Designing a minibinder against an Erysipelotrichales phosphoesterase

The target was a phosphoesterase from Erysipelotrichales: MKYLIVSDPHMENTILQNIISHEQDHVDTMFCLGDTSLKASDPLLAPFRLVVRGNHDYDDHFPYTITYNQILLAHGHTYKVYYGYDMLLKAAKENHCQIVLHGHTHVPTHQIIEGIHFINPGSVMINRGSYGFGTYAILETNPFAIHFYHHTTFEEVKPEILEEGLQTLEEFKKLTSAFEAHKLTR

The starting binder was: MTDKELDEFLSKLSDKQATDLYDYSVDEMDPSKKENKEEIKFYWEVLKGGNIALIRKYLRKLAKADIKQ

Structure prediction before any mutation:
């Protein structure tokens, strides 16, 4: 099974449409991990089999969490993904999922924790720490493979983006913690 | 946090850190408030433009609003 995974398009509607048009005939299904700021009825979302609700969405038709074929889908904001995977790991175990797809951090990542794959495709709009481009991902489940692609050229990005993504996420956690701590000391 | 303390914190950030904190600050704005809707769209355009002077200018504004809430 081959899945197109997008997240955090943040009203980059042309880029999102171009990704859909490029990939839709090469995958079996498509998921959106939220922060589209679109209503569920928007024709741009019609090709997606599943769309979860992010923190920039208010259409109540979008669920916060979905399970599909032992895959857990969540935007991540309700699971505090800036602070780690403890909540998502618990949810994945409770729902018998081997794969977790999430967004929110705007950082493309792939981590394995207790045999469960945690995948963020990055932001379709633009990634943090990326110096000017966004990404999306294609997941295969038999055999397992994950590949990341540039949001406008559709070229596969180098595997080093995942090491850069993990480093970026750690630096970002420290930065936001320091900022929030300064607010609290006042 | 005083304006002086905030300015000191922000002045120590690298361009990459300032850009990432800007992205975080826009993502933390409440999109259900109608007055925020056009501002969020504008702030994303600033980020995509990559002009660090504008990013740092509006980061200060976003950080001040966040602290006062």
């Amino acid at each position: 099974m081959k899945y197109l995974i997008v997240s955090d398009p943040h009203m980059e509607n042309t880029i999102l449409q171009n990704i859909i048009s490029h990939e839709q005939d090469h995958v079996d299904t498509m998921f959106c991990l939220g922060d589209t700021s679109l209503k569920a009825s928007d024709p741009l979302l019609a090709p997606f089999r599943l769309v979860v609700r992010g923190n920039h969405d208010y259409d109540d038709h979008f669920p916060y969490t979905i399970t599909y074929n032992q895959i857990l889908l969540a935007h991540g904001h309700t699971y505090k993904v800036y602070y780690g995977y403890d909540m998502l790991l618990k949810a994945a175990k409770e729902n018998h999922c081997q794969i977790v797809l999430h967004g929110h951090t705007h950082v493309p990542t792939h981590q394995i924790i207790e045999g469960i794959h945690f995948i963020n495709p990055g932001s379709v709009m633009i990634n943090r720490g990326s110096y000017g481009f966004g990404t999306y991902a294609i997941l295969e489940t038999n055999p397992f493979a994950i590949h990341f692609y540039h949001h406008t050229t559709f070229e596969e990005v180098k595997p080093e983006i995942l090491e850069e993504g993990l480093q970026t996420l750690e630096e970002f956690k420290k930065l936001t913690s320091a900022f929030e701590a300064h607010k609290l000391t006042r | 946090m005083t304006d002086k303390e905030l300015d000191e914190f922000l002045s120590k950030l690298s361009d990459k850190q300032a850009t990432d904190l800007y992205d975080y600050s826009v993502d933390e704005m409440d999109p259900s408030k109608k007055e925020n809707k056009e501002e969020i769209k504008f702030y994303w355009e600033v980020l995509k433009g990559g002009n660090i002077a504008l990013i740092r200018k509006y980061l200060r504004k976003l950080a001040k609003a966040d602290i006062k809430q």

All structures and binding effects described here were computed, not measured.

With E5D+D27G+E28I+E45R applied, predicted binding was reduced. The shorter D5 lost a salt bridge to target R186. G27 kept its backbone hydrogen bonds to target N55 and H56 but had no side chain to bond with H56, while I28 and R45 made no lasting contact. The starting binder remained the parent, the best design so far.

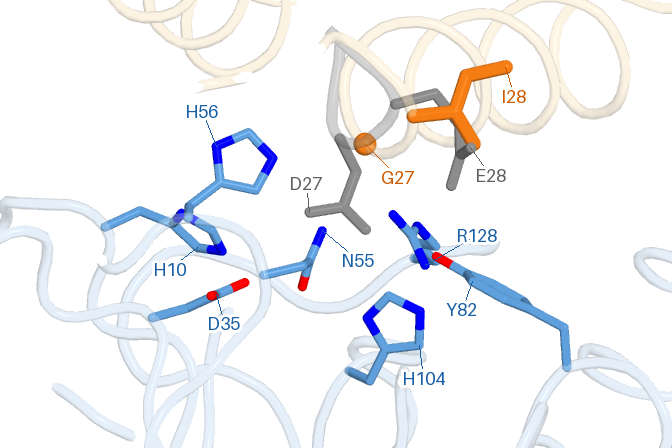
D27G and E28I near target N55, H56 and Y82, with old side chains gray, new ones orange and target residues blue. Only one of the repeated predictions is pictured each time, with dashes for its possible hydrogen bonds; the discussion ignores those that don't recur across predictions.

D23Y+Y24A+D27P+L47R also lowered predicted affinity, and the binder shifted position. Y23 gave up a salt bridge to target R128. Of the tyrosine's contacts with target Y82, F172, T176 and E180, A24 kept only Y82. Proline, which tends to disrupt helices, lost position 27's hydrogen bonds. A new salt bridge from R47 to target E12 apparently could not compensate.

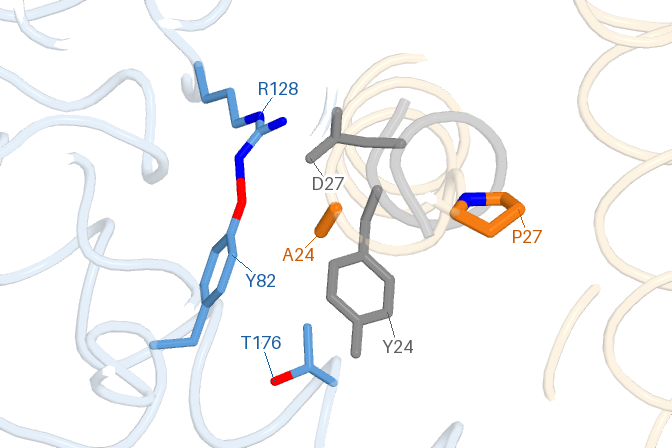
D27P and Y24A near target Y82, R128 and T176, with the old binder laid onto the new pose.

As a result of L47F, some predicted affinity was lost. The larger ring in helix 3 reached target M125 as well as I126, but binder D27 lost its side-chain hydrogen bond to target H56. The contacts did not clearly explain the decline.

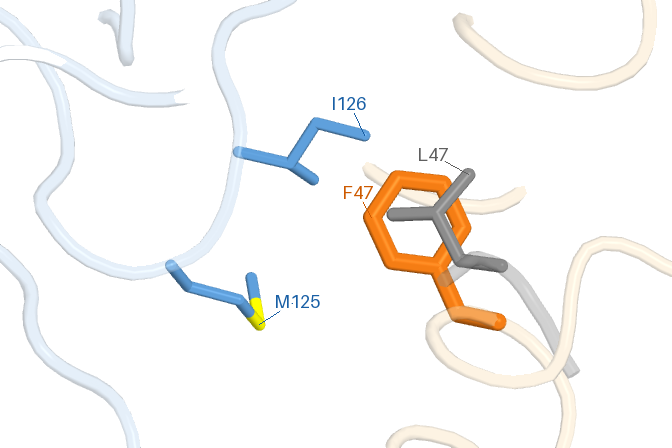
L47F beside target M125 and I126.

For S25L, the computed result was tighter binding. The serine in helix 2 had made no consistent contact, whereas leucine rested against target F179. Covering that aromatic ring with a hydrophobic side chain probably outweighed the loss of binder L21's contact with target L175 and of the same D27 hydrogen bond. This design became the parent.

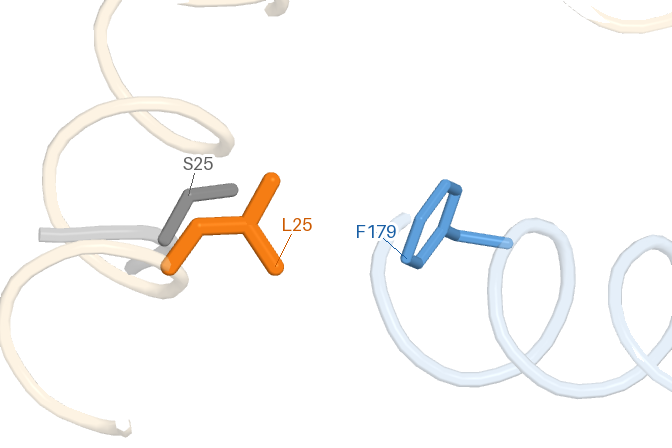
S25L beside target F179.

S11D+D23S+K37R+K68R improved on the parent in the prediction. S23 traded the aspartate's salt bridge with target R128 and hydrogen bond with H106 for backbone and side-chain hydrogen bonds to R128, and binder D27 took over the salt bridge. R37 newly reached target Y58, while D11 and R68 stayed out of contact. No substitution could be credited alone, and all four were carried forward.

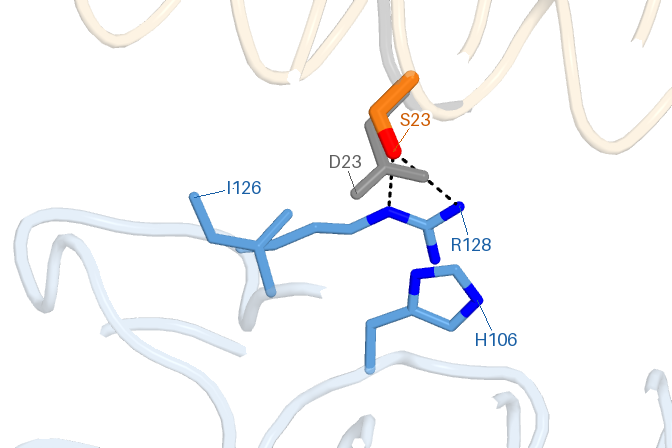
D23S near target H106, I126 and R128.

With E5R, the modelled interaction was essentially unaffected. The glutamate in helix 1 had by now only grazed target H182. Arginine lay against target R186, but binder D66 lost its salt bridge to target K183. Position 5 seemed peripheral, and the parent was kept.

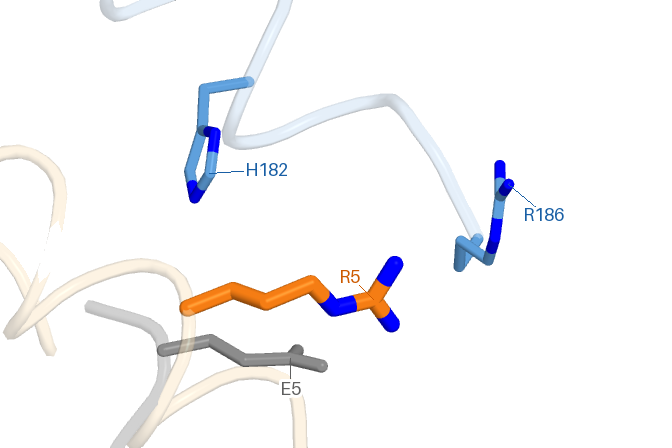
E5R near target H182 and R186.

With Q17I+W44Q+D66E+I67E applied, predicted binding fell sharply. Q44 preserved a hydrogen bond to target H10 but lost the tryptophan's packing against H56, and binder Y24 lost its hydrogen bond to target E180. I17 still touched target L175, and both new glutamates added contacts around target K183, although E66 remained near the like-charged E180. Removing the broad tryptophan ring was one plausible cause.

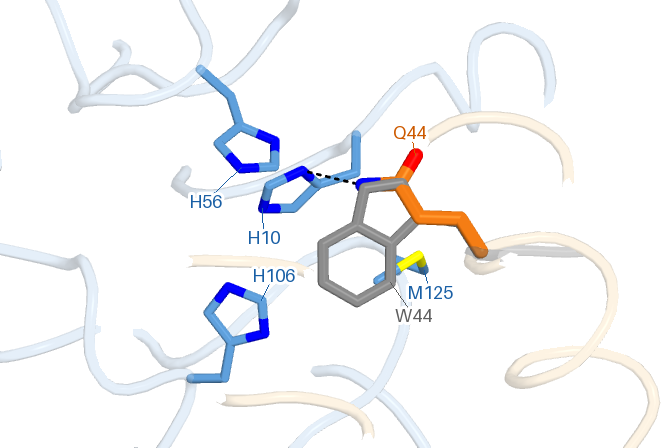
W44Q among target H10, H56, H106 and M125.

F9H+Y24P+I40L+A63S likewise brought a large drop in predicted affinity. The more polar H9 abandoned the phenylalanine's contacts with target A178, F179 and H182. P24 lost target T176 and E180 and may have distorted helix 2, since neighboring S23 lost its hydrogen bonds to target R128. L40 and S63 kept their predecessors' contacts.

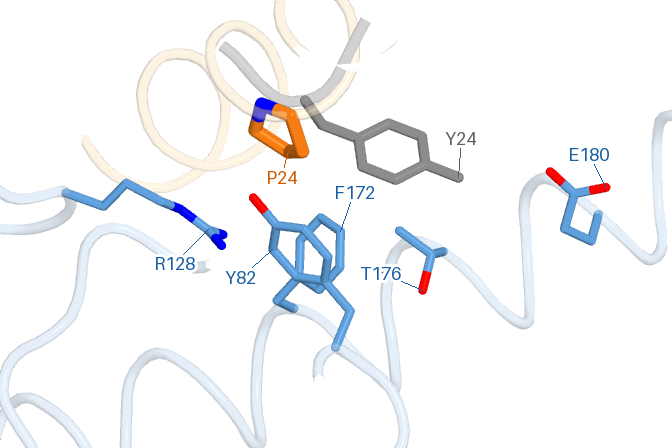
Y24P near target Y82, R128, F172, T176 and E180.

As a result of Y24I alone, predicted affinity declined. Isoleucine touched only target R128, where tyrosine had nestled against Y82, F172 and T176 and hydrogen-bonded to E180. The site appeared to suit a long aromatic side chain with a polar tip, which the earlier alanine and proline had also lacked.

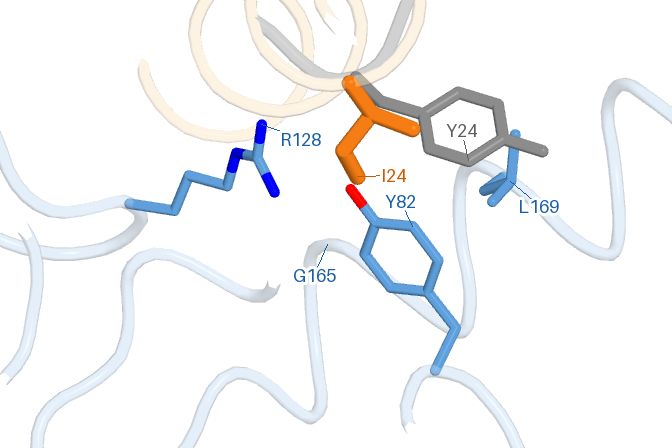
Y24I near target Y82, R128, G165 and L169, with the old binder laid onto the new pose.

For M29L, computed binding was about the same. This loop residue hydrogen-bonded to target H56 through its backbone, which leucine could do just as well. The parent retained methionine.

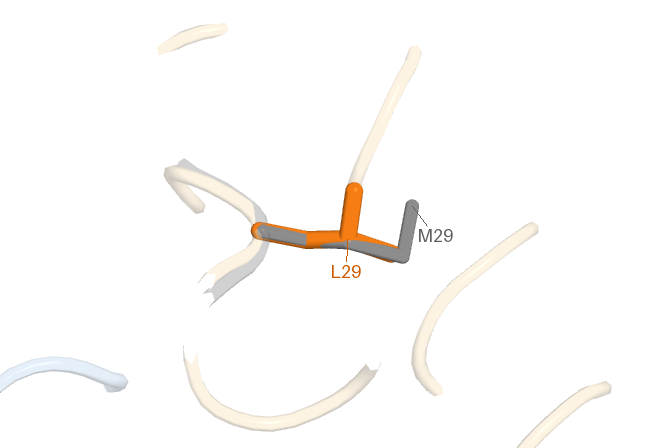
M29L, with no target residue close enough to be drawn.

K16Y+S23N+D27Y+K48I was a predicted step back from the parent. Y27 made extensive contacts, including hydrogen bonds to target D8 and D35, but gave up the aspartate's salt bridge to R128 and hydrogen bonds to N55, Y82 and H104. N23 lost a backbone bond to target R128, and Y16 and I48 lost salt bridges to target E171 and E12, respectively. Extra packing seemingly could not replace these polar interactions.

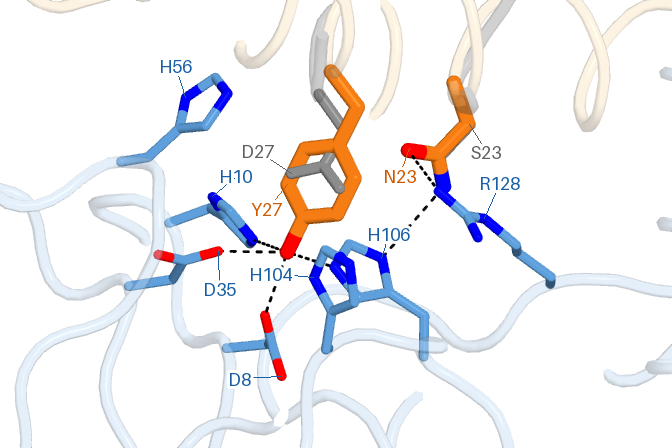
D27Y and S23N near target D8, D35, H104 and R128.

With D27S+P31S+I40T+W44T, the modelled interaction suffered badly. S27 held only a hydrogen bond to target R128 and its backbone bonds. S31 lost target Y58, T40 lost H56, and T44 kept only M125. These small polar side chains probably left too much of the surface around target H10 and H56 uncovered.

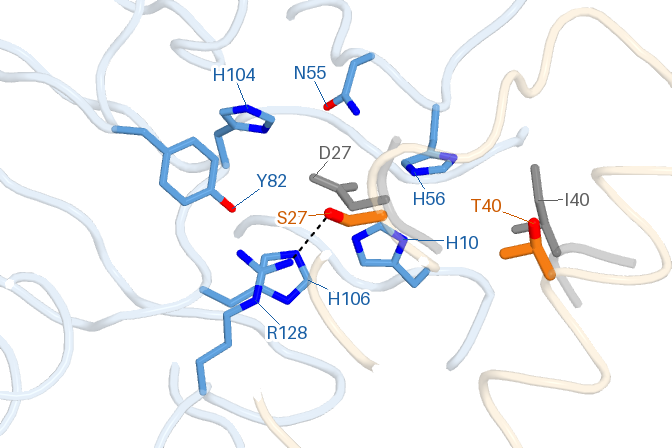
D27S and I40T near target N55, H56, H104 and R128.

With K16V+K48R+D66Y+I67M applied, predicted binding was enhanced. R48 kept the salt bridge to target E12 and added a hydrogen bond to the H10 backbone. In helix 4, Y66 replaced an acid that had sat near target E180 with a hydrogen-bond partner for it, and packed against F179 and K183. M67 extended to target F179 and H182. Together these gains presumably outweighed the salt bridges lost at positions 16 and 66, and this design became the parent.

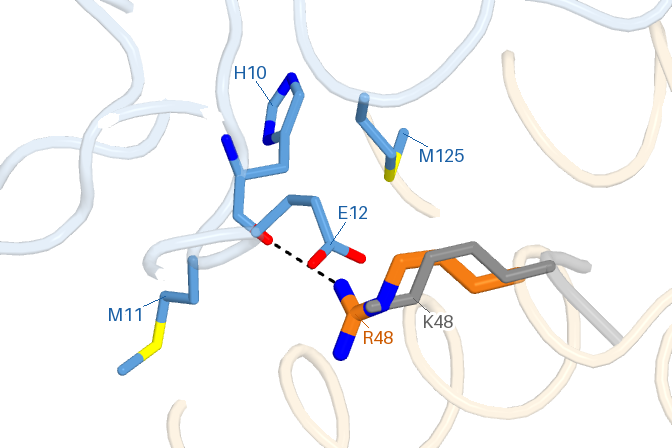
K48R beside target H10, M11, E12 and M125.

L21Q+Y24T+L25V+E28S produced a steep fall in predicted affinity. T24 merely brushed the target and lost the hydrogen bond to its E180, consistent with the other tyrosine replacements. Q21 put a polar amide against hydrophobic target L175 and F179, the smaller V25 still touched F179, and S28 made no stable contact.

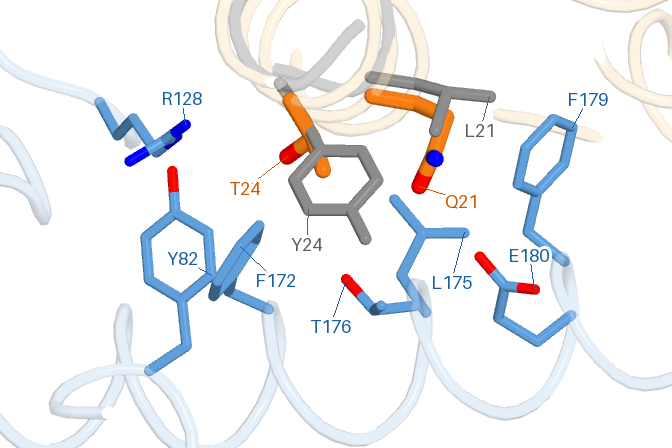
Y24T and L21Q near target Y82, F172, L175, F179 and E180.

As a result of V16I+L21N+M29Q+L47M, much predicted affinity was lost. N21 again placed an amide against target L175 and F179, and Q29 lost the backbone bond to target H56. I16 and M47 made modest contacts with target S130 and I126, respectively. Binder Y24, though unchanged, lost target F172 and E180, suggesting that helix 2 was less well seated.

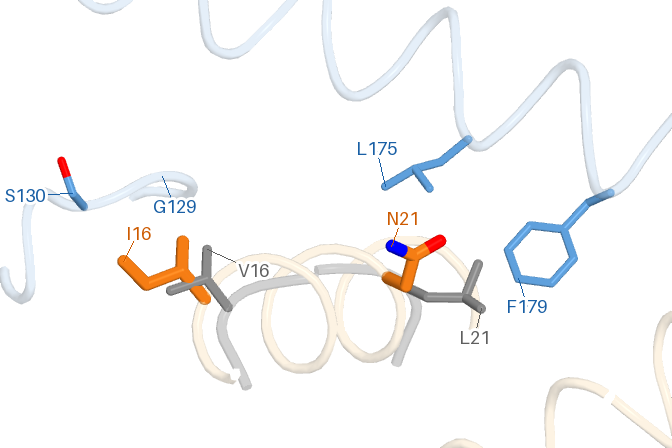
V16I and L21N near target G129, S130, L175 and F179.

The best design combined S25L, S11D+D23S+K37R+K68R and K16V+K48R+D66Y+I67M, and was predicted to bind far better than the starting binder: MTDKELDEFLDKLSDVQATDLYSYLVDEMDPSKKENREEIKFYWEVLRGGNIALIRKYLRKLAKAYMRQ

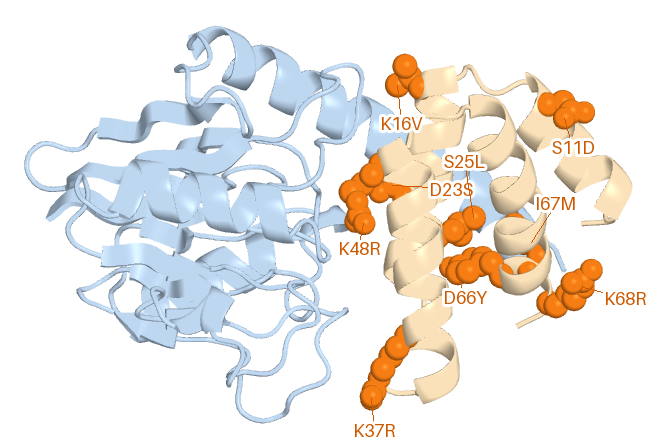
The final complex, with the target pale blue, the binder pale orange and side chains that differ from the start as orange spheres.

Overall, the predictions favored hydrophobic cover around target F179, supplied by binder F9, L21, L25, Y66 and M67, and a tyrosine at position 24 that packed against target Y82 and F172 while bonding to E180. Single substitutions directly supported L25 and Y24. Evidence from combined substitutions favored a small polar S23 and an acidic D27 at target R128, bulky I40 and W44 around target H56, and a positive residue at position 48 facing target E12.

The predictions argued against replacing Y24 or putting phenylalanine at position 47. Less directly, they disfavored prolines in helix 2, polar residues at positions 9 and 21, and smaller side chains at position 44.